Researcher: The surface our binder covers on the target, a DUF5615 domain-containing protein, is a patch of helix and loop where prolines and a tryptophan lie alongside arginines. The binder is a helical minibinder of 75 residues.

The target sequence is: MRILFDQGTPAPLRRSLTAHVVSTAYEQGWSTVTNGDLIRLAEQQGFELLITTDTNLRYQQNLQERTIAILVLSTTSWPRIRAAADQVVEVVADLSAGDYCELRIP

The starting binder is: NNLLSGKPLAEMTKKERIELAFDYALEDFLWAFNRNMGMLKKSKSKKKRKKIIAEIKRVAKLARIDFAKISKKAQ

The predicted pose of the binder on its target:
Amino acid sequence: MRILFDQGTPAPLRRSLTAHVVSTAYEQGWSTVTNGDLIRLAEQQGFELLITTDTNLRYQQNLQERTIAILVLSTTSWPRIRAAADQVVEVVADLSAGDYCELRIP
Amino acid sequence: NNLLSGKPLAEMTKKERIELAFDYALEDFLWAFNRNMGMLKKSKSKKKRKKIIAEIKRVAKLARIDFAKISKKAQ
């Protein structure tokens, strides 16, 4: 899959997702793009999954008519996300187009 | 799959594996530390600043554990 990380998603997580092609919003020049525009741009550029830490994303109306999958991580903490990296990998492998998943990281 | 040198991990020497482990541990630390320091610089809330400082401490602890493990393997 072609995966995009938003600015809140720890870039080091990409080392656990080597079966995929990972890009960050920073690498794309999208560091200041709002979440709604980020989803639209990601779809236009052929991204298949957005990984984000924005837990308020589910309240955005346009999520219902998209093809990109979305995975929301419940924290911005790299040590906590790193400890759960295997679970992130498993969830990513099971995602399909248009899926929305929130992963709680303790 | 750790291909920073352009070869599979199984084809690396012990020295190359140790160097790669140091590079990853340093990258992890710098990314997380610099991000949290940036947030701390912008934060005025006592509650938010306390949470960010707690996260910086977790980042530093993880880095110390990583470097200790790598140093032991280098011996």

Modeller: The structures, and whether each swap helps or harms binding, are computed predictions that no measurement confirms. Each trial is compared with the parent sequence, meaning the best design so far.

Researcher: Is L62N better, worse or the same as the parent sequence for binding the target?

Modeller: Worse, by prediction. Binder L62, on helix 2, rests against target P79 and R82. Asparagine is shorter and polar, so it may cover that spot less well in this design, but the variant has no reliable pose to confirm this. We keep L62.

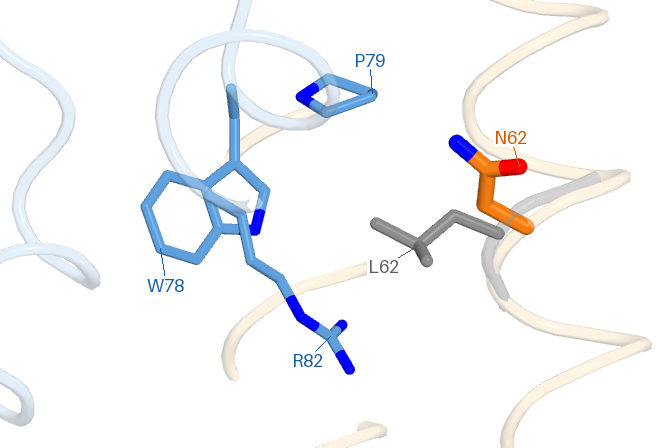
L62N is laid onto the parent's pose, with the old side chain gray, the new one orange, and target W78, P79 and R82 blue. Only one of the repeated predictions is pictured each time, with dashes for its possible hydrogen bonds; the text goes by what most predictions agree on, which may be fewer bonds.

Researcher: W31Y: good idea or bad idea for binding?

Modeller: Neither, really. Predicted binding holds about steady. Binder W31, on helix 1, lies over target P10, A11 and P12. Tyrosine keeps those contacts and adds a hydrogen bond to the A11 backbone, with no evident net benefit. Either aromatic ring seems to serve, and W31 stays.

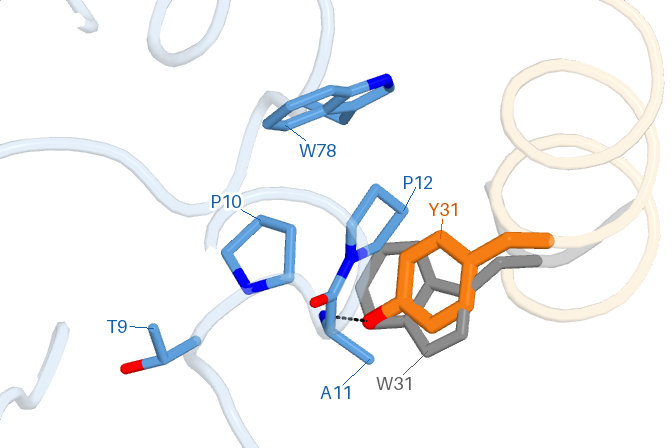
W31Y is shown beside target P10, A11, P12 and W78.

Researcher: Will the target be bound less tightly after E55T?

Modeller: Yes, less tightly, as modelled. Binder E55, on helix 2, touches target S77 and hydrogen-bonds to it. The variant's placement is uncertain, but threonine is probably too short to reach the serine in the same way. The swap is dropped.

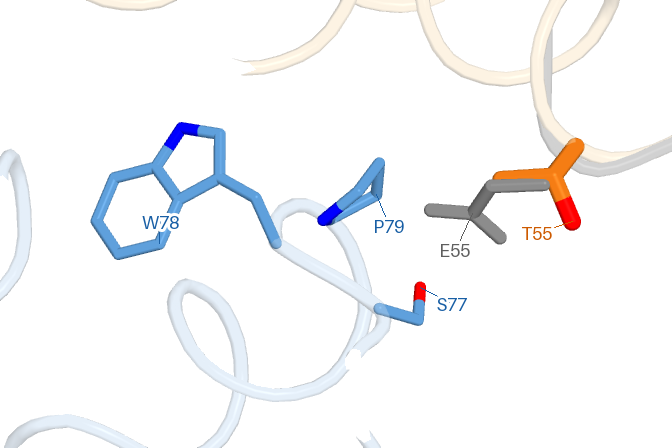
E55T is overlaid on the parent's pose near target S77, W78 and P79.

Researcher: Does Y24N make the association with the target less stable?

Modeller: No, it is predicted to become more stable. Binder Y24, on helix 1, leans on target R15, and asparagine does too. A small polar side chain may fit more comfortably beside that charged residue, though the contacts don't explain the gain. N24 joins the parent sequence.

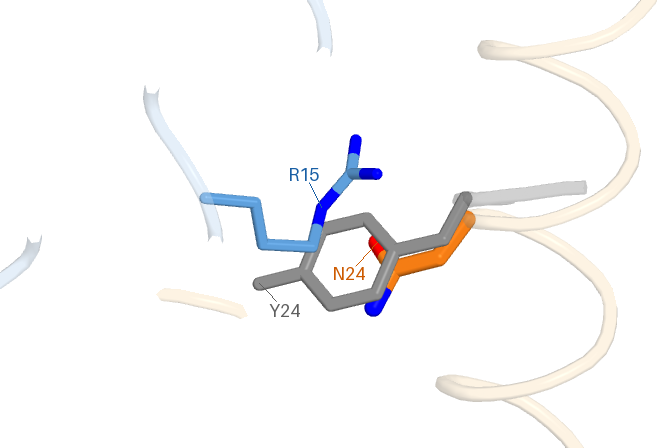
Y24N is shown next to target R15.

Researcher: If we make D28I, do we lose affinity?

Modeller: Yes, predicted affinity falls sharply. Binder D28, on helix 1, forms salt bridges with target R15 and R82 while touching P12 and W78. Isoleucine gives no dependable pose. It would put an uncharged, greasy group between the arginines, which likely accounts for the loss. D28 stays.

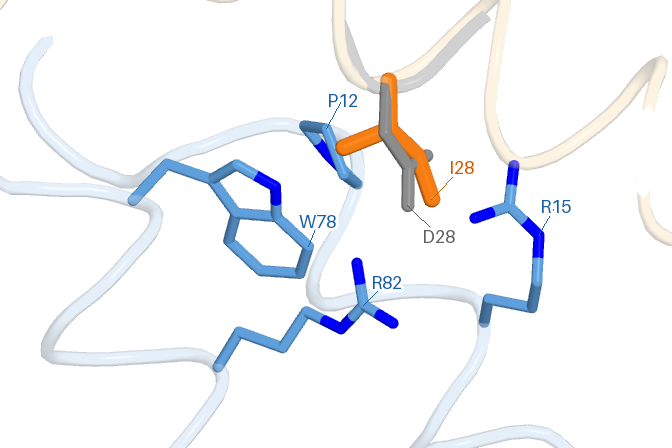
D28I is laid onto the parent's pose among target P12, R15, W78 and R82.

Researcher: How does E27L compare with the parent sequence: better, worse or the same?

Modeller: Far worse, in the prediction. Binder E27, on helix 1, also pairs with the charge of target R15, and leucine cannot do that. The variant isn't placed with any certainty, but the result suggests that neighbouring D28 is not enough to satisfy this arginine. We keep E27.

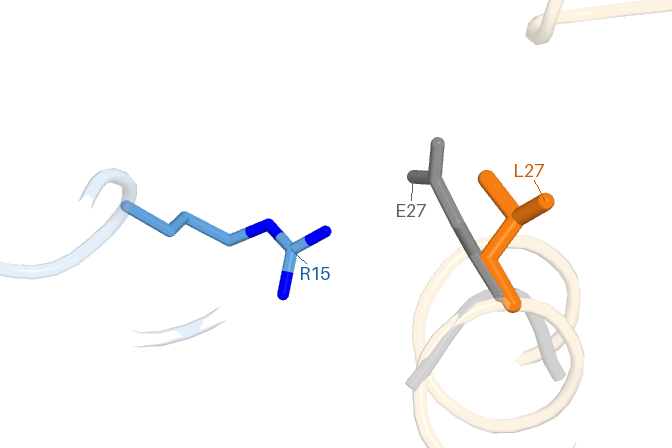
E27L is superimposed on the parent's pose beside target R15.

Researcher: Is L62Q a good idea or a bad one?

Modeller: A bad one here, as computed binding drops steeply. Glutamine puts a polar amide where binder L62 meets target P79 and R82, and no clear binding arrangement emerges. This parent sequence may depend on the leucine's nonpolar contact, and it remains unchanged.

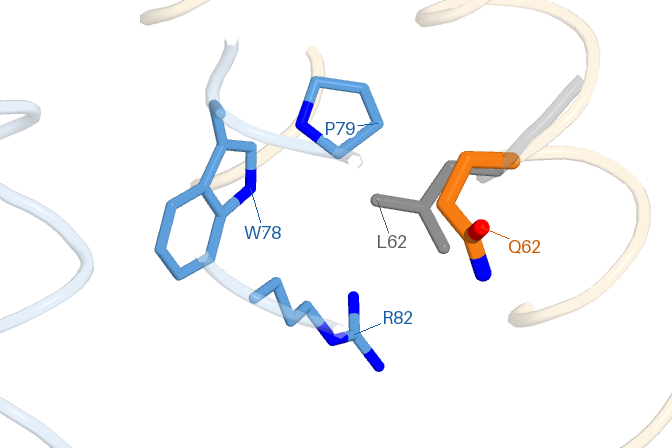
L62Q is overlaid on the parent's pose by target W78, P79 and R82.

Researcher: Will the target be held less tightly after L62W?

Modeller: Yes, the prediction is much less tightly. Tryptophan is hydrophobic like leucine, so that property alone is evidently insufficient against target P79 and R82. Its large, rigid ring may not fit there, although its position is too uncertain to tell. L62 is retained.

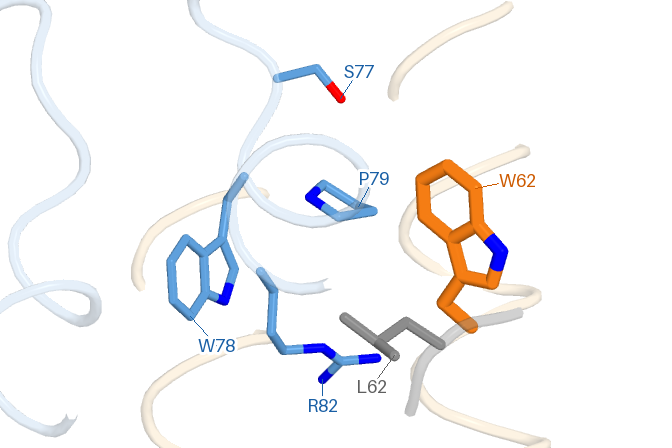
L62W is shown with target S77, W78, P79 and R82.

Researcher: Does D66A make the complex less stable?

Modeller: Yes, the modelled complex becomes far less stable. Binder D66, on helix 2, makes a salt bridge with target R82. Alanine removes the carboxylate, and the variant has no convincing pose. The lost charge pair is the likely cause, so D66 stays.

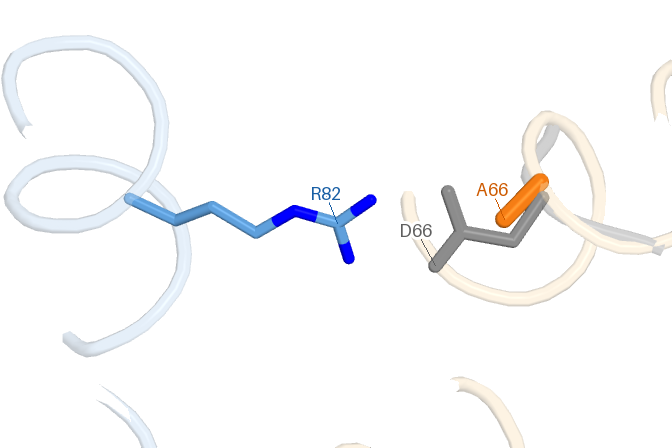
D66A is laid onto the parent's pose opposite target R82.

Researcher: If we make A32Y, does it cost affinity?

Modeller: Yes, expected affinity falls a long way. The methyl group of binder A32, on helix 1, sits against target W78. Tyrosine can't be placed reliably, and I infer that the helix passes too close to the tryptophan to admit a ring. We keep the alanine.

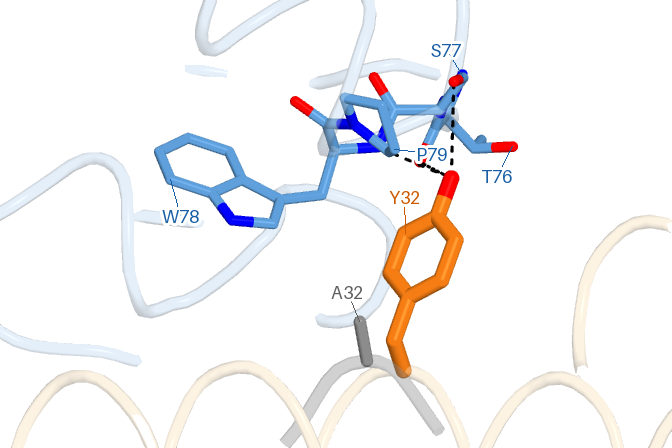
A32Y is shown near target T76, S77, W78 and P79.

Researcher: Is W31A better, worse or the same for binding?

Modeller: Much worse, as computed. Alanine strips away the binder ring that covers target P10, A11 and P12, leaving the pose unresolved. Since tyrosine is tolerated here, the position probably needs a broad aromatic face, a common partner for proline rings. W31 remains.

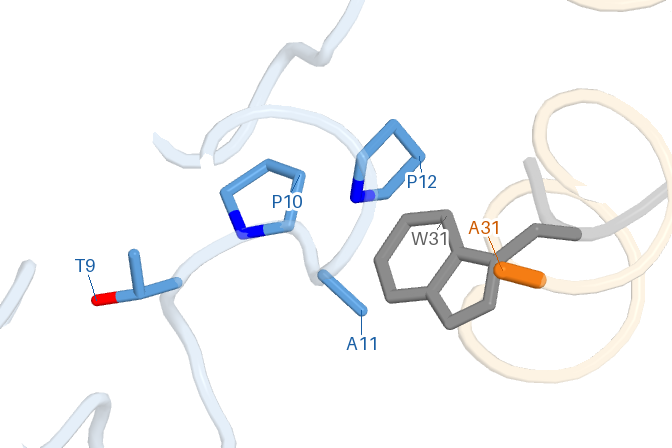
W31A is shown against target T9, P10, A11 and P12.

Researcher: And E55L, good idea or bad?

Modeller: Bad, with a large drop in predicted binding. Leucine's side chain cannot make the hydrogen bond that binder E55 forms with target S77, and there is no trustworthy pose for it. Taken with the threonine result, this suggests that both reach and a polar tip matter. E55 stays.

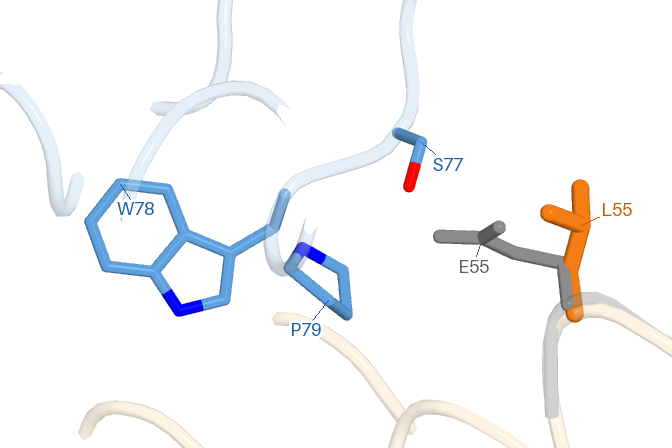
E55L is superimposed on the parent's pose near target S77, W78 and P79.

Researcher: Will binding be less tight after D66Q?

Modeller: Yes, it is expected to be far less tight. Glutamine can form hydrogen bonds but lacks the charge that pairs binder D66 with target R82. Its own contacts are uncertain, yet polarity alone seems no substitute for the acid. The parent sequence is unchanged.

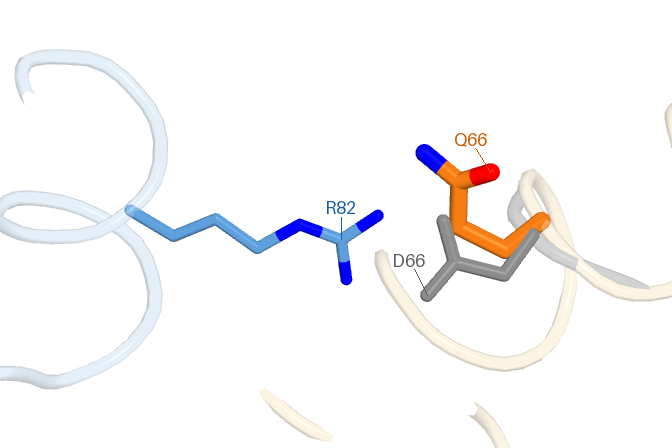
D66Q is overlaid on the parent's pose beside target R82.

Researcher: Does R58L destabilize the association?

Modeller: No, the predicted association becomes far more stable. Binder R58, on helix 2, touches target P79 but holds its positive charge near target R80. Leucine keeps the proline contact without that charge, so relief of repulsion is a plausible reason. Elsewhere, binder W31 gains a contact with target W78. L58 is carried forward with N24.

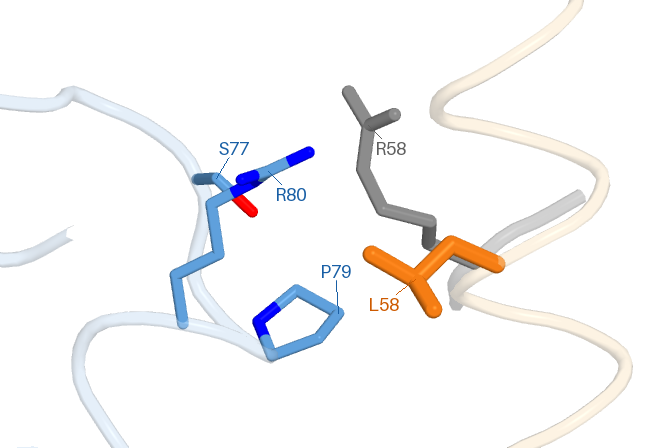
R58L is shown with target S77, P79 and R80.

Researcher: Do we lose affinity with E27V?

Modeller: Yes, computed affinity falls heavily. The salt bridge from binder E27 to target R15 disappears, and valine only grazes the arginine. Binder D28 picks up a contact with target P12 but loses a hydrogen bond to W78. As with leucine, a nonpolar residue appears unable to replace this charge, so we keep E27.

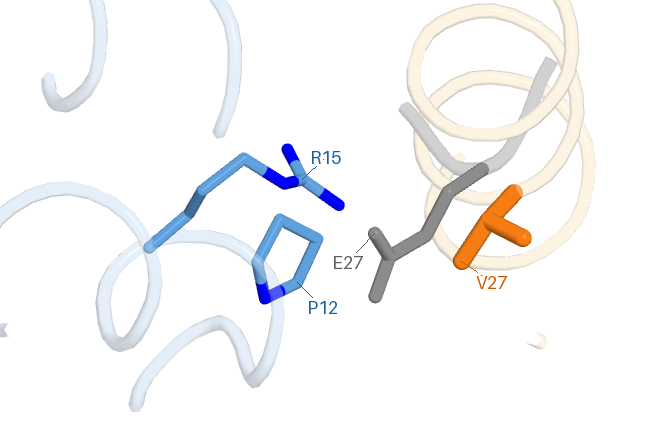
E27V is shown beside target P12 and R15.

Researcher: Is R35F better, worse or the same as the parent sequence?

Modeller: Better, by prediction. Binder R35, on helix 1, hydrogen-bonds to the backbone of target Q7 and G8 and rests on G8. Phenylalanine gives up those bonds but lies against both G8 and T76, and binder W31 now reaches G8 too. Glycine leaves the loop backbone exposed, which may suit a flat ring more than a flexible, charged chain. F35 enters the parent sequence.

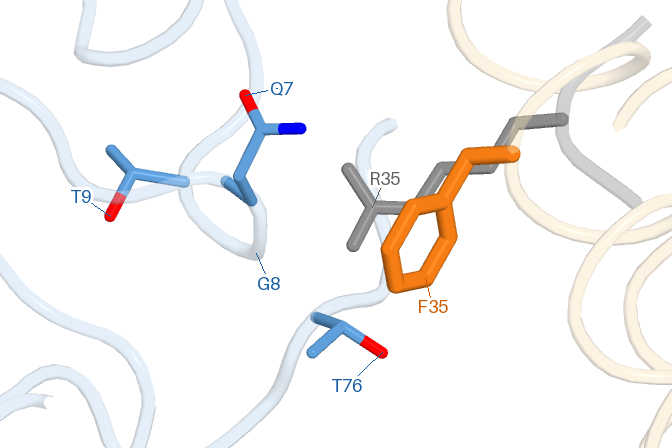
R35F is shown by target Q7, G8, T9 and T76.

Researcher: L62Q on this parent sequence: good idea or bad?

Modeller: Neither, as modelled binding stays about level. Glutamine still meets target R82 but loses the leucine's contact with P79, and binder A32 no longer touches target W78. The same swap is very costly before L58 and F35 are present, so the improved interface may rely less on position 62. Which of them provides that tolerance is not established. L62 stays.

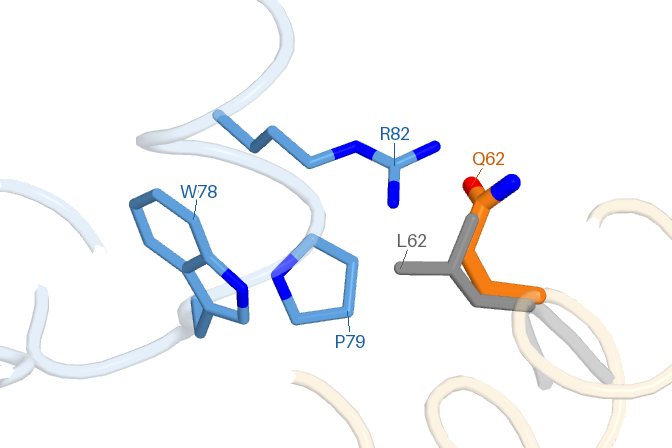
L62Q is shown with target W78, P79 and R82.

Researcher: Will the target be bound less tightly after D66P?

Modeller: Yes, far less tightly, in the prediction. The salt bridge to target R82 is gone, and proline makes no lasting contact with the target. Binder A32 also loses target W78, and binder L62 loses R82. Proline may distort helix 2, though the alanine and glutamine results suggest that losing the charge is damaging enough. We keep D66.

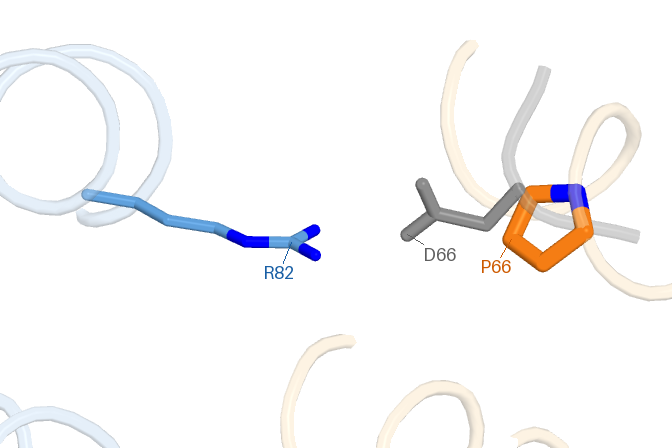
D66P is shown opposite target R82.

Researcher: Which design is best overall?

Modeller: The one carrying Y24N/R35F/R58L. It is predicted to bind far better than the start, and its interface is modelled with confidence.

Its sequence is: NNLLSGKPLAEMTKKERIELAFDNALEDFLWAFNFNMGMLKKSKSKKKRKKIIAEIKLVAKLARIDFAKISKKAQ

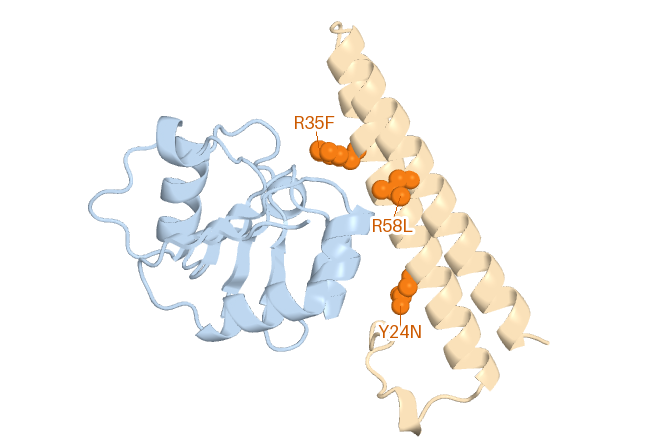
The whole final complex has the target in pale blue and the binder in pale orange, with the Y24N/R35F/R58L side chains as orange spheres.

Researcher: What does this target want from a binder?

Modeller: The predictions favor acids facing its arginines: binder E27 at target R15, D66 at target R82, and D28 bridging both. Every uncharged replacement tried at those positions fares far worse. They also favor the long, polar E55, which reaches target S77.

For packing, they favor an aromatic ring at binder position 31, over target P10 to P12, and phenylalanine at 35, against target G8 and T76. Binder L58, V59 and L62 make a nonpolar cluster around target P79, although V59 is never varied and 62 accepts glutamine once L58 and F35 are in place. Position 32 seems to need a small side chain beside target W78, and asparagine is preferred to tyrosine at 24.

They argue against a positive charge at binder position 58 near target R80, bulky rings at 32 or 62, removing the ring at 31, and trading any of the interface acids for a neutral side chain.